# Reading a nanobody interface, side chain by side chain

The target is a putative Rickettsia 17 kDa surface antigen from Rhodospirillales, possibly just one domain of it.

Target sequence: MDAADNAGLQGALRQVAAKPVDEVVGWANPDSGKRGAVKILRDGYDSDNRPCREFHSVVILDKLYQHATGFLCRQPDGAWEVADLREFPLFRRPD

Starting nanobody: QVQLVESGGGLVQAGGSLRLSCAASGFTSSSIIMYWYRQAPGKEREWVAAIFSNDGSTRYADSVKGRFTISRDNAKNTVYLQMNSLKPEDTAVYYCNVQEVTDLDTFDDYWGQGTQVTVSA

A model of the two together, with the target as the first chain:
């Protein structure tokens, strides 16, 4: 992931944090050829009673897919912060 | 169902301006990324600008940054590319492209027919 890939993903995460469960937000980087999408899976709270939303992310380059899960947790300033990111191995689809 | 129609191309002298339009219809998802690409003769197609439907944020290729502006009219489902300070190297066929995302692994790309932009010295 280059800097523009990460900016695209972070922008999508920022947008999806305000979306209903299962509503997808896509992003893309035409320079790298990467694209992806994120969606919220469920709502909950962390141990400090901050609202958290579990998300599922996929990053795609041609036929290569990388899935990830993590949490967006609400900070006191109102921002969402990523926690407990778990990336899965690259997966190549046959088409 | 999905249709993209470009217009506004033409011949202009270096330093001049043109405004391209892309009329879009038939989308079902709120997650849409709209792009302008261009392809010069004998070269590979390259992206130029993008606008994101969710927040209206924009991105530009370094070669056009500061000279081109992408914008969208949501009421008309039309995206624009304002091209200022045109150079001969901007000569290309300009394509409207839309990426529609309906789920994590469901991406559909749609392309317009292209509009010729020619910048004379």
């Amino acid at each position: 992931m280059d800097a523009a890939d990460n900016a695209g993903l972070q922008g999508a995460l920022r947008q999806v944090a305000a979306k209903p469960v299962d509503e997808v937000v896509g992003w893309a980087n035409p320079d790298s050829g990467k694209r992806g999408a994120v969606k919220i899976l469920r709502d909950g709270y962390d141990s400090d009673n901050r609202p958290c939303r579990e998300f599922h992310s996929v990053v795609i380059l041609d036929k290569l897919y990388q899935h990830a899960t993590g949490f967006l947790c609400r900070q006191p300033d109102g921002a969402w912060e990523v926690a407990d990111l778990r990336e899965f191995p690259l997966f190549r689809r046959p088409d | 169902q999905v249709q993209l129609v470009e217009s506004g191309g033409g011949l202009v002298q270096a330093g001049g301006s043109l405004r391209l339009s892309c009329a879009a219809s038939g989308f079902t998802s709120s997650s849409i990324i709209m792009y302008w690409y261009r392809q010069a003769p004998g070269k590979e197609r390259e992206w130029v600008a993008a606008i994101f439907s969710n927040d209206g944020s924009t991105r530009y290729a370094d070669s056009v940054k500061g000279r081109f502006t992408i914008s969208r009219d949501n009421a008309k489902n039309t995206v624009y590319l304002q091209m200022n300070s045109l150079k001969p190297e901007d000569t290309a066929v300009y394509y409207c492209n839309v990426q529609e995302v309906t789920d994590l692994d469901t991406f559909d790309d749609y392309w317009g027919q292209g509009t010729q932009v020619t910048v004379s010295a």

Residues are numbered sequentially along each chain, without an antibody numbering scheme. All structures and outcomes here are model predictions, untested by experiment.

The nanobody's CDR3 loop lies across the target's strands. Binder V101, L104 and F107 pack there, while D103, D105 and D109 form salt bridges with target K39, R93 and R35, respectively. In CDR1, S31 hydrogen-bonds to the backbone of target G26, and I33 rests on target W27. Binder Y35 and framework W47 meet target P30, and CDR2 reaches target A4 and Q15.

Mutations are always in the binder, and each design is made from and compared with the incumbent, the best so far.

## CDR3 across the strands

Problem: Binder D103 pairs with target K39, L104 packs against target A37, V38, K39, H56 and V58, and F107 covers target R35, G36 and I60. What is the verdict on D103N+L104K+F107L?

Solution: Strongly detrimental to predicted binding. No reliable pose emerges. Lysine brings charge into a largely nonpolar patch, a plausible cause, but the mutations cannot be separated.

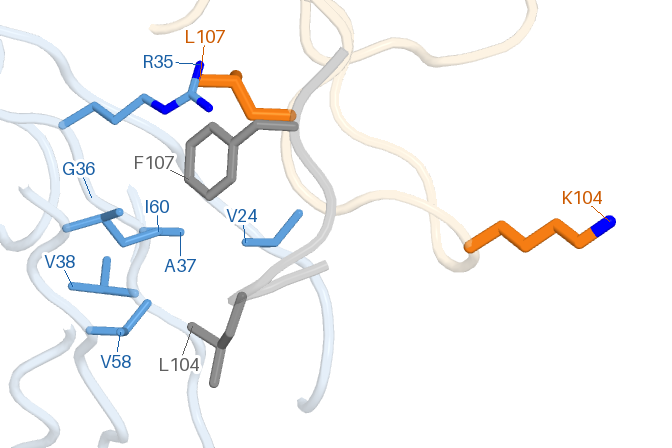
L104K and F107L, laid onto the earlier pose near target R35, A37, V58 and I60, with old side chains gray, new ones orange and target residues blue. Dashes in these pictures mark polar contacts in a single prediction; some don't hold up in repeat predictions, and the text doesn't count them.

Problem: D103S+L104F+D109E changes two of those positions again, plus the partner of target R35. True or false: this design and the incumbent bind about equally?

Solution: False; it is predicted to bind worse. Its pose is uncertain, so we can only suspect that phenylalanine fits leucine's site poorly or that the salt bridges suffer.

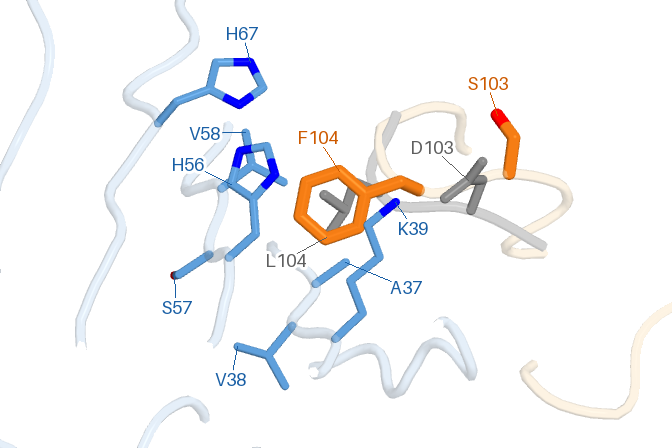
L104F and D103S near target A37, K39, H56 and V58.

## CDR2, CDR1 and their CDR3 neighbors

Problem: Binder A50 has no steady contact, N54 touches target Q15, and D105 pairs with target R93. Could you check whether A50F+N54S+D105E gives the target a stronger partner?

Solution: Yes, a stronger one is predicted, and it becomes the incumbent. F50 packs on target N29 and P30, S54 on G11 and Q15, and binder F52 now meets target G8. E105 keeps the salt bridge, reaches target V58, Y65 and H67, and hydrogen-bonds to H67. The larger side chains probably fill empty space, though no single mutation can claim the gain.

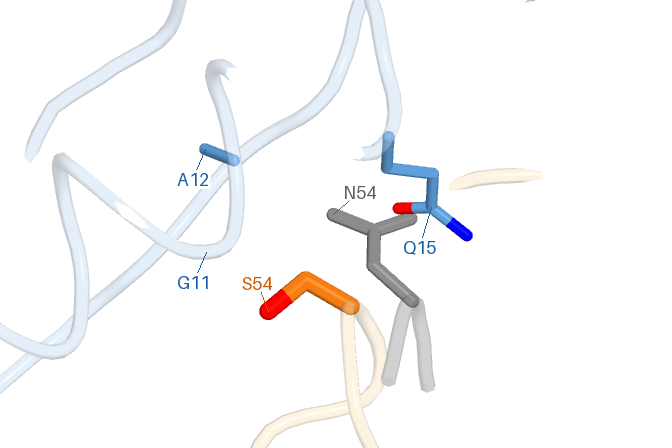
N54S near target G11, A12 and Q15, with the old binder laid onto the new pose.

Problem: Binder S31 hydrogen-bonds to the backbone of target G26. Does S31M help or hurt?

Solution: It hurts predicted binding badly. Methionine packs on target V25 and G26 but has no hydroxyl to make that bond. Binder S30 also loses a hydrogen bond to target E23, and I33 its contact with G26. Nonpolar bulk seems a poor exchange for a small polar anchor.

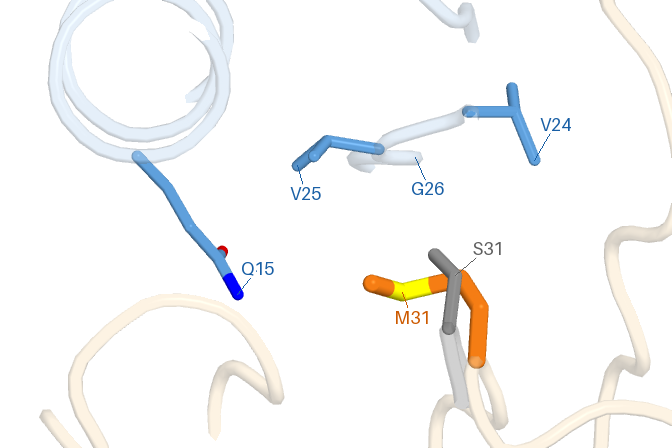
S31M beside target Q15, V24, V25 and G26.

Problem: Binder F52 rests against G8 in a target helix. What is the verdict on F52Y?

Solution: Beneficial in the model, so this is the new incumbent. Y52 packs on target W27 and hydrogen-bonds to the backbone of A28. Binder W47 gains a hydrogen bond to target D31, and D55 packs on target Q15, while I33 and S54 shed some contacts. The added hydroxyl likely secures the ring against the strand.

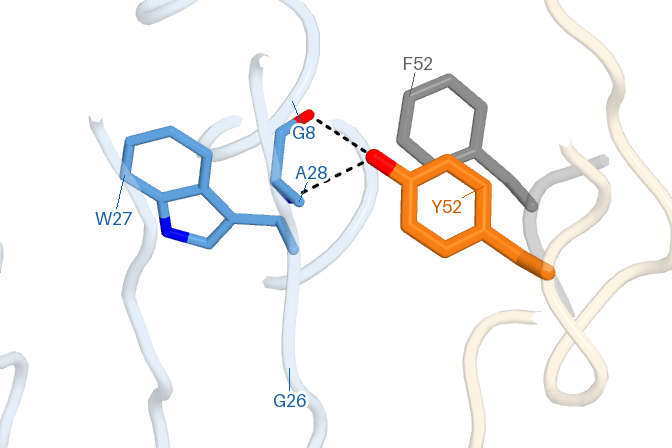
F52Y among target G8, G26, W27 and A28, with the old binder laid onto the new pose.

Problem: Binder I33 packs on target W27, V101 on target V24 and G26, and L104 on the patch around target V58. True or false: I33T+V101L+L104S binds about as well as the incumbent?

Solution: False; predicted binding is far worse, and the design cannot be placed with confidence. Threonine and serine offer less nonpolar surface, which may matter, but V101L could also contribute.

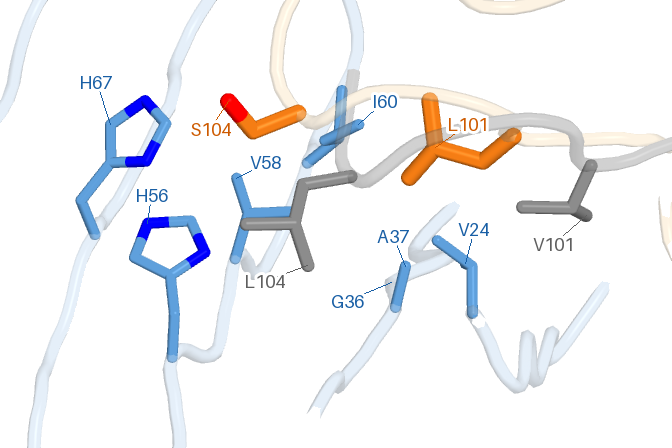
L104S and V101L near target V24, A37, H56 and V58.

Problem: Binder F50 packs on target P30, Y52 engages target W27 and A28, and S54 grazes target Q15 and V25. Would F50A+Y52F+S54D make a stronger partner?

Solution: No, a much weaker one is expected. A50 loses steady contact, F52 keeps W27 but not the backbone bond, and binder W47 loses its hydrogen bond to target D31. D54 packs on V25 and forms a salt bridge with target K19, which apparently cannot offset the losses.

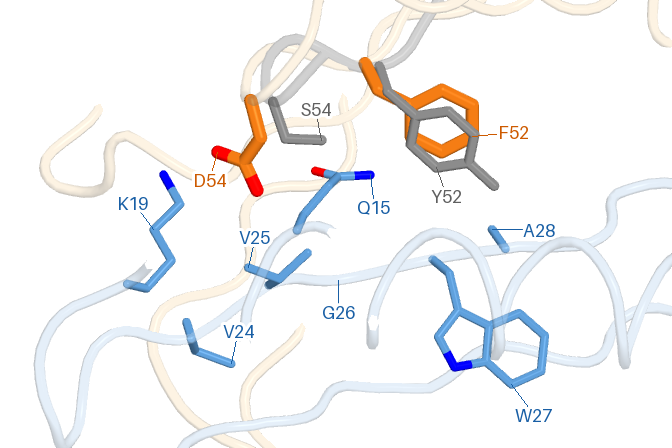
Y52F and S54D near target K19, V25, W27 and A28.

## Along CDR3 and back toward CDR1

Problem: Binder E105 packs on target Y65 and H67, hydrogen-bonds to H67 and pairs with R93. Does E105D help or hurt?

Solution: Neither, by prediction, and E105 stays. The shorter aspartate only brushes target I60, Y65 and R93, while binder S31 picks up target V24. Glutamate's extra contacts seem to add little, suggesting that the earlier three-mutation gain owed more to CDR2.

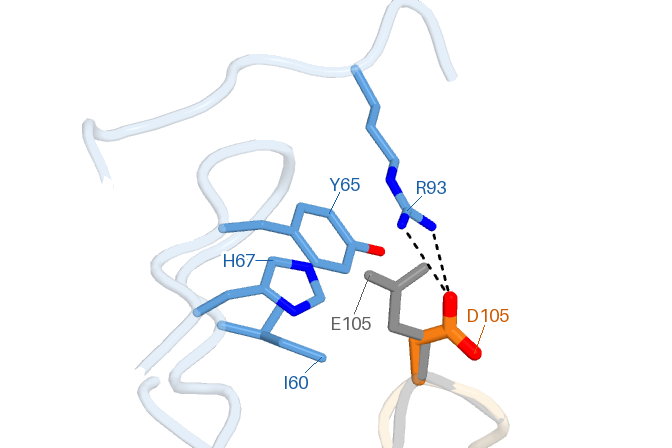
E105D near target I60, Y65, H67 and R93.

Problem: Binder T102 makes only glancing contact with target V24. What is the verdict on T102A?

Solution: Neutral for computed binding, so the incumbent stands. Alanine grazes V24 too; threonine probably had little to lose.

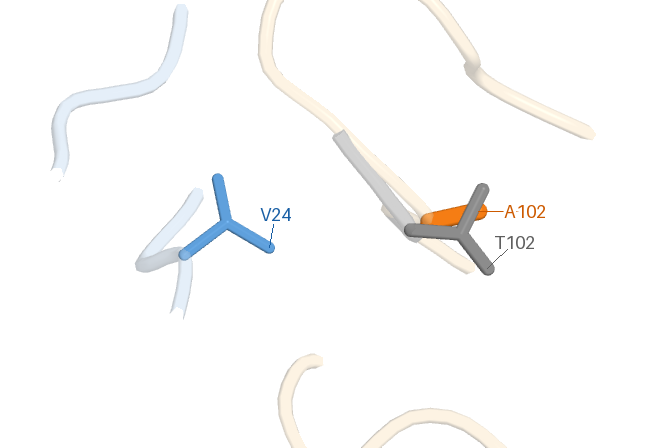
T102A beside target V24.

Problem: S31I replaces the serine bonded to the backbone of target G26 with a branched side chain. True or false: the two designs bind about equally?

Solution: False; predicted binding falls sharply. I31 makes no steady contact, and binder I32 takes up contact with G26 as V101 loses it. With methionine, this makes two larger nonpolar replacements that fare badly, pointing to serine's hydroxyl, its small size or both.

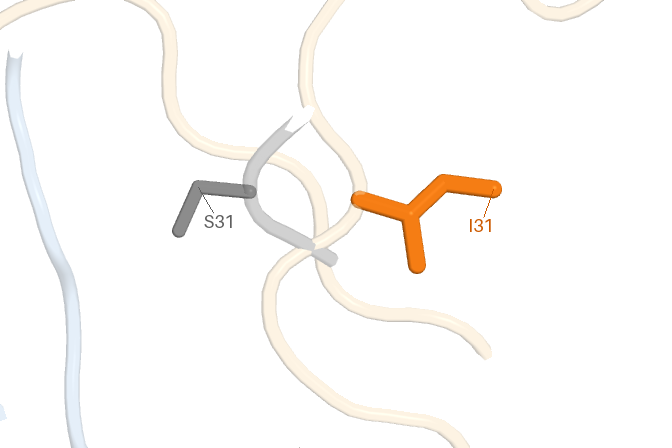
S31I, with the old binder laid onto the new pose and no target residue close enough to draw.

Problem: Binder I33 sits on target W27, F50 sits on target P30, and R59 skims target A7. Could you check whether I33K+F50Y+R59S yields a stronger partner?

Solution: No, the prediction is a far weaker one, with no dependable pose. Putting a charge where isoleucine meets tryptophan is a reasonable suspect, but is not tested alone.

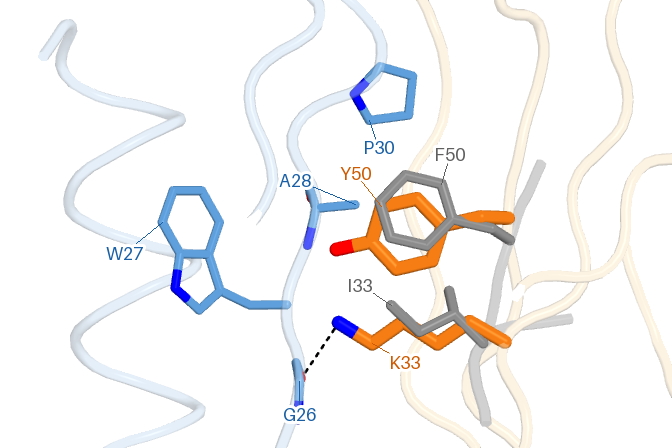
I33K and F50Y near target G26, W27, A28 and P30.

## Around target Q15, V24 and the strands

Problem: Binder D55 lies against Q15 in a target helix. Does D55I help or hurt?

Solution: It hurts in the model. Isoleucine hardly reaches target G11 and Q15. Elsewhere, binder S31 gains contact with target V24, and D109 loses its salt bridge to target R35. A polar side chain may suit the neighboring glutamine better.

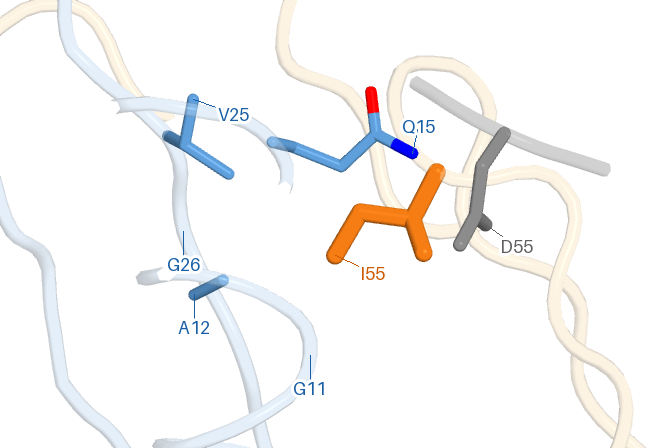
D55I near target G11, A12, Q15 and V25.

Problem: T102R puts a long, charged side chain where threonine brushes target V24. What is the verdict?

Solution: Neutral, as computed, and T102 remains. Arginine also just brushes V24. Tolerance of both alanine and arginine suggests a position facing mostly solvent.

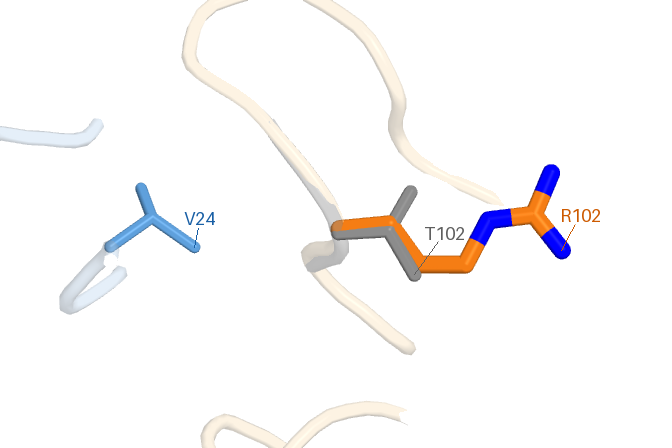
T102R beside target V24.

Problem: D55L swaps the aspartate against target Q15 for leucine. True or false: binding stays about the same?

Solution: False; it is expected to weaken. Leucine does pack on target G11 and Q15, and no loss shows elsewhere, so contacts do not explain the drop. Since isoleucine also loses, aspartate's polarity or its effect on loop shape may be what counts.

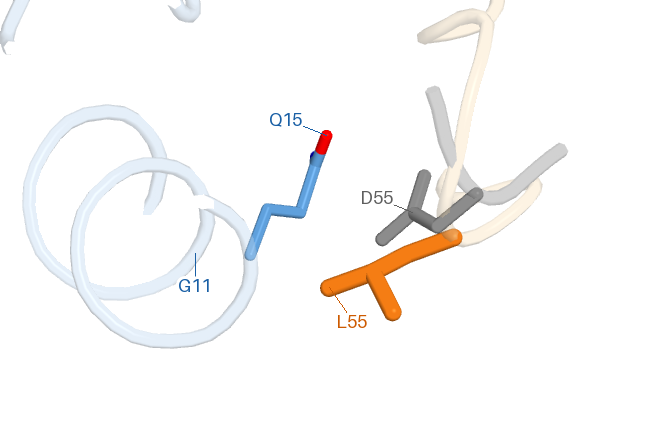
D55L against target G11 and Q15.

Problem: Binder Y52 engages target W27 and A28, D103 pairs with target K39, and E105 reaches target Y65, H67 and R93. Would Y52F+D103S+E105T give a stronger partner?

Solution: No, a weaker one is predicted. F52 only grazes target A28 and S103 target V24 and A37, while T105 packs on target V58 and Y65. All three CDR3 salt bridges disappear, including that of D109, and binder V101 leaves V24. Undoing the helpful tyrosine probably contributes, though the blame cannot be divided.

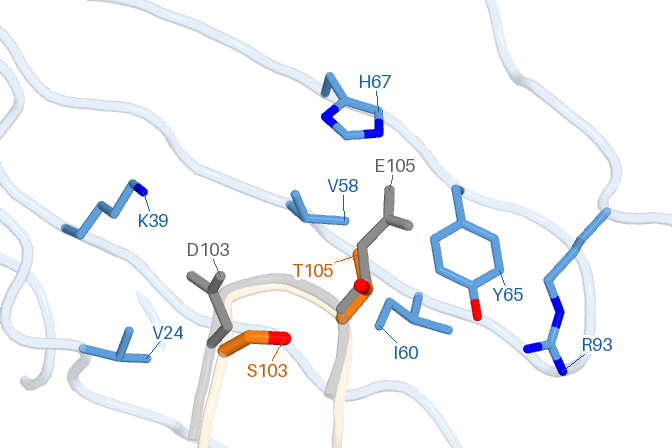
E105T and D103S near target K39, V58, Y65 and R93.

Problem: D103A changes only the salt-bridge partner of target K39. Does it help or hurt?

Solution: Neither, according to the model, and D103 is kept. Alanine skims target V24 and A37, and binder V101 loses its packing on V24. The bridge appears dispensable, perhaps because water competes for exposed charges. That shifts suspicion toward the other mutations in earlier designs that changed D103.

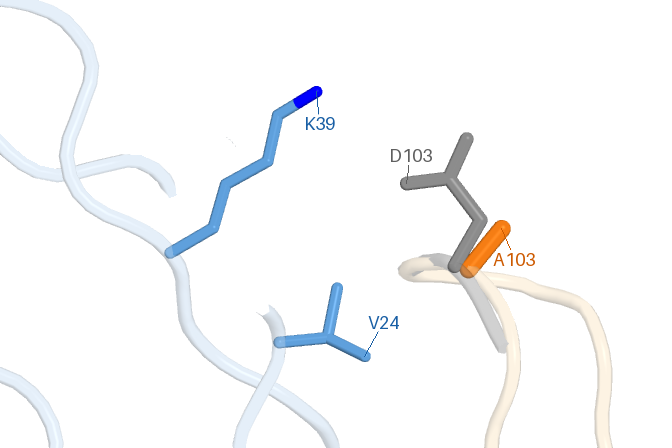
D103A near target V24 and K39.

Problem: Binder I32, between S31 and I33 in CDR1, has no steady contact with the target. What is the verdict on I32L?

Solution: Beneficial to predicted binding, and it becomes the incumbent. Leucine makes no steady contact either, so the interface offers no direct explanation. It may help CDR1 hold its shape.

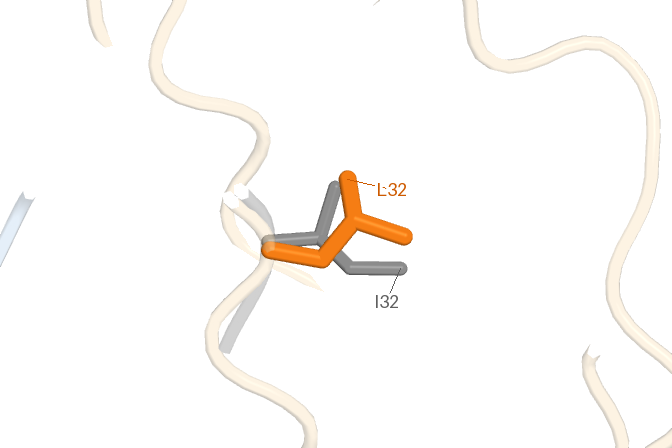
I32L, with no target residue close enough to draw.

## What the target wants

The best design carries I32L+A50F+F52Y+N54S+D105E. It is predicted to bind far better than the start, with a confidently modelled interface.

Final sequence: QVQLVESGGGLVQAGGSLRLSCAASGFTSSSLIMYWYRQAPGKEREWVAFIYSSDGSTRYADSVKGRFTISRDNAKNTVYLQMNSLKPEDTAVYYCNVQEVTDLETFDDYWGQGTQVTVSA

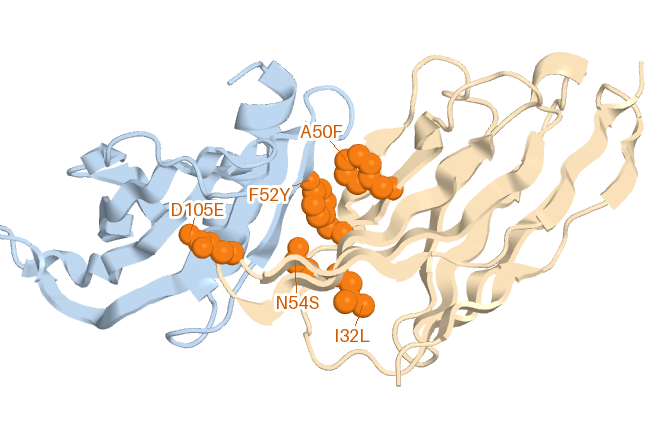
The whole final complex, with the target pale blue, the binder pale orange and side chains that differ from the start as orange spheres.

The predictions favor small polar groups that meet the backbone of the target's G26 to A28 strand: the hydroxyls of binder S31 and Y52. They also favor aspartate over nonpolar residues at binder 55, beside target Q15, and leucine over isoleucine at 32.

Around these anchors, the favored design packs I33 on target W27, Y35, W47 and F50 on target P30, and V101, L104 and F107 across the strands. Evidence for keeping these hydrophobic and aromatic residues is less direct, since they change only in combinations or not at all.

There is more freedom elsewhere. Binder 102 accepts small or large side chains, 103 accepts alanine, and 105 accepts either acid. D109 pairs with target R35 but is never changed alone.

The predictions argue against nonpolar bulk at binder 31 or 55 and against removing the hydroxyl at 52. More tentatively, they discourage charged or small polar residues at 33 and 104.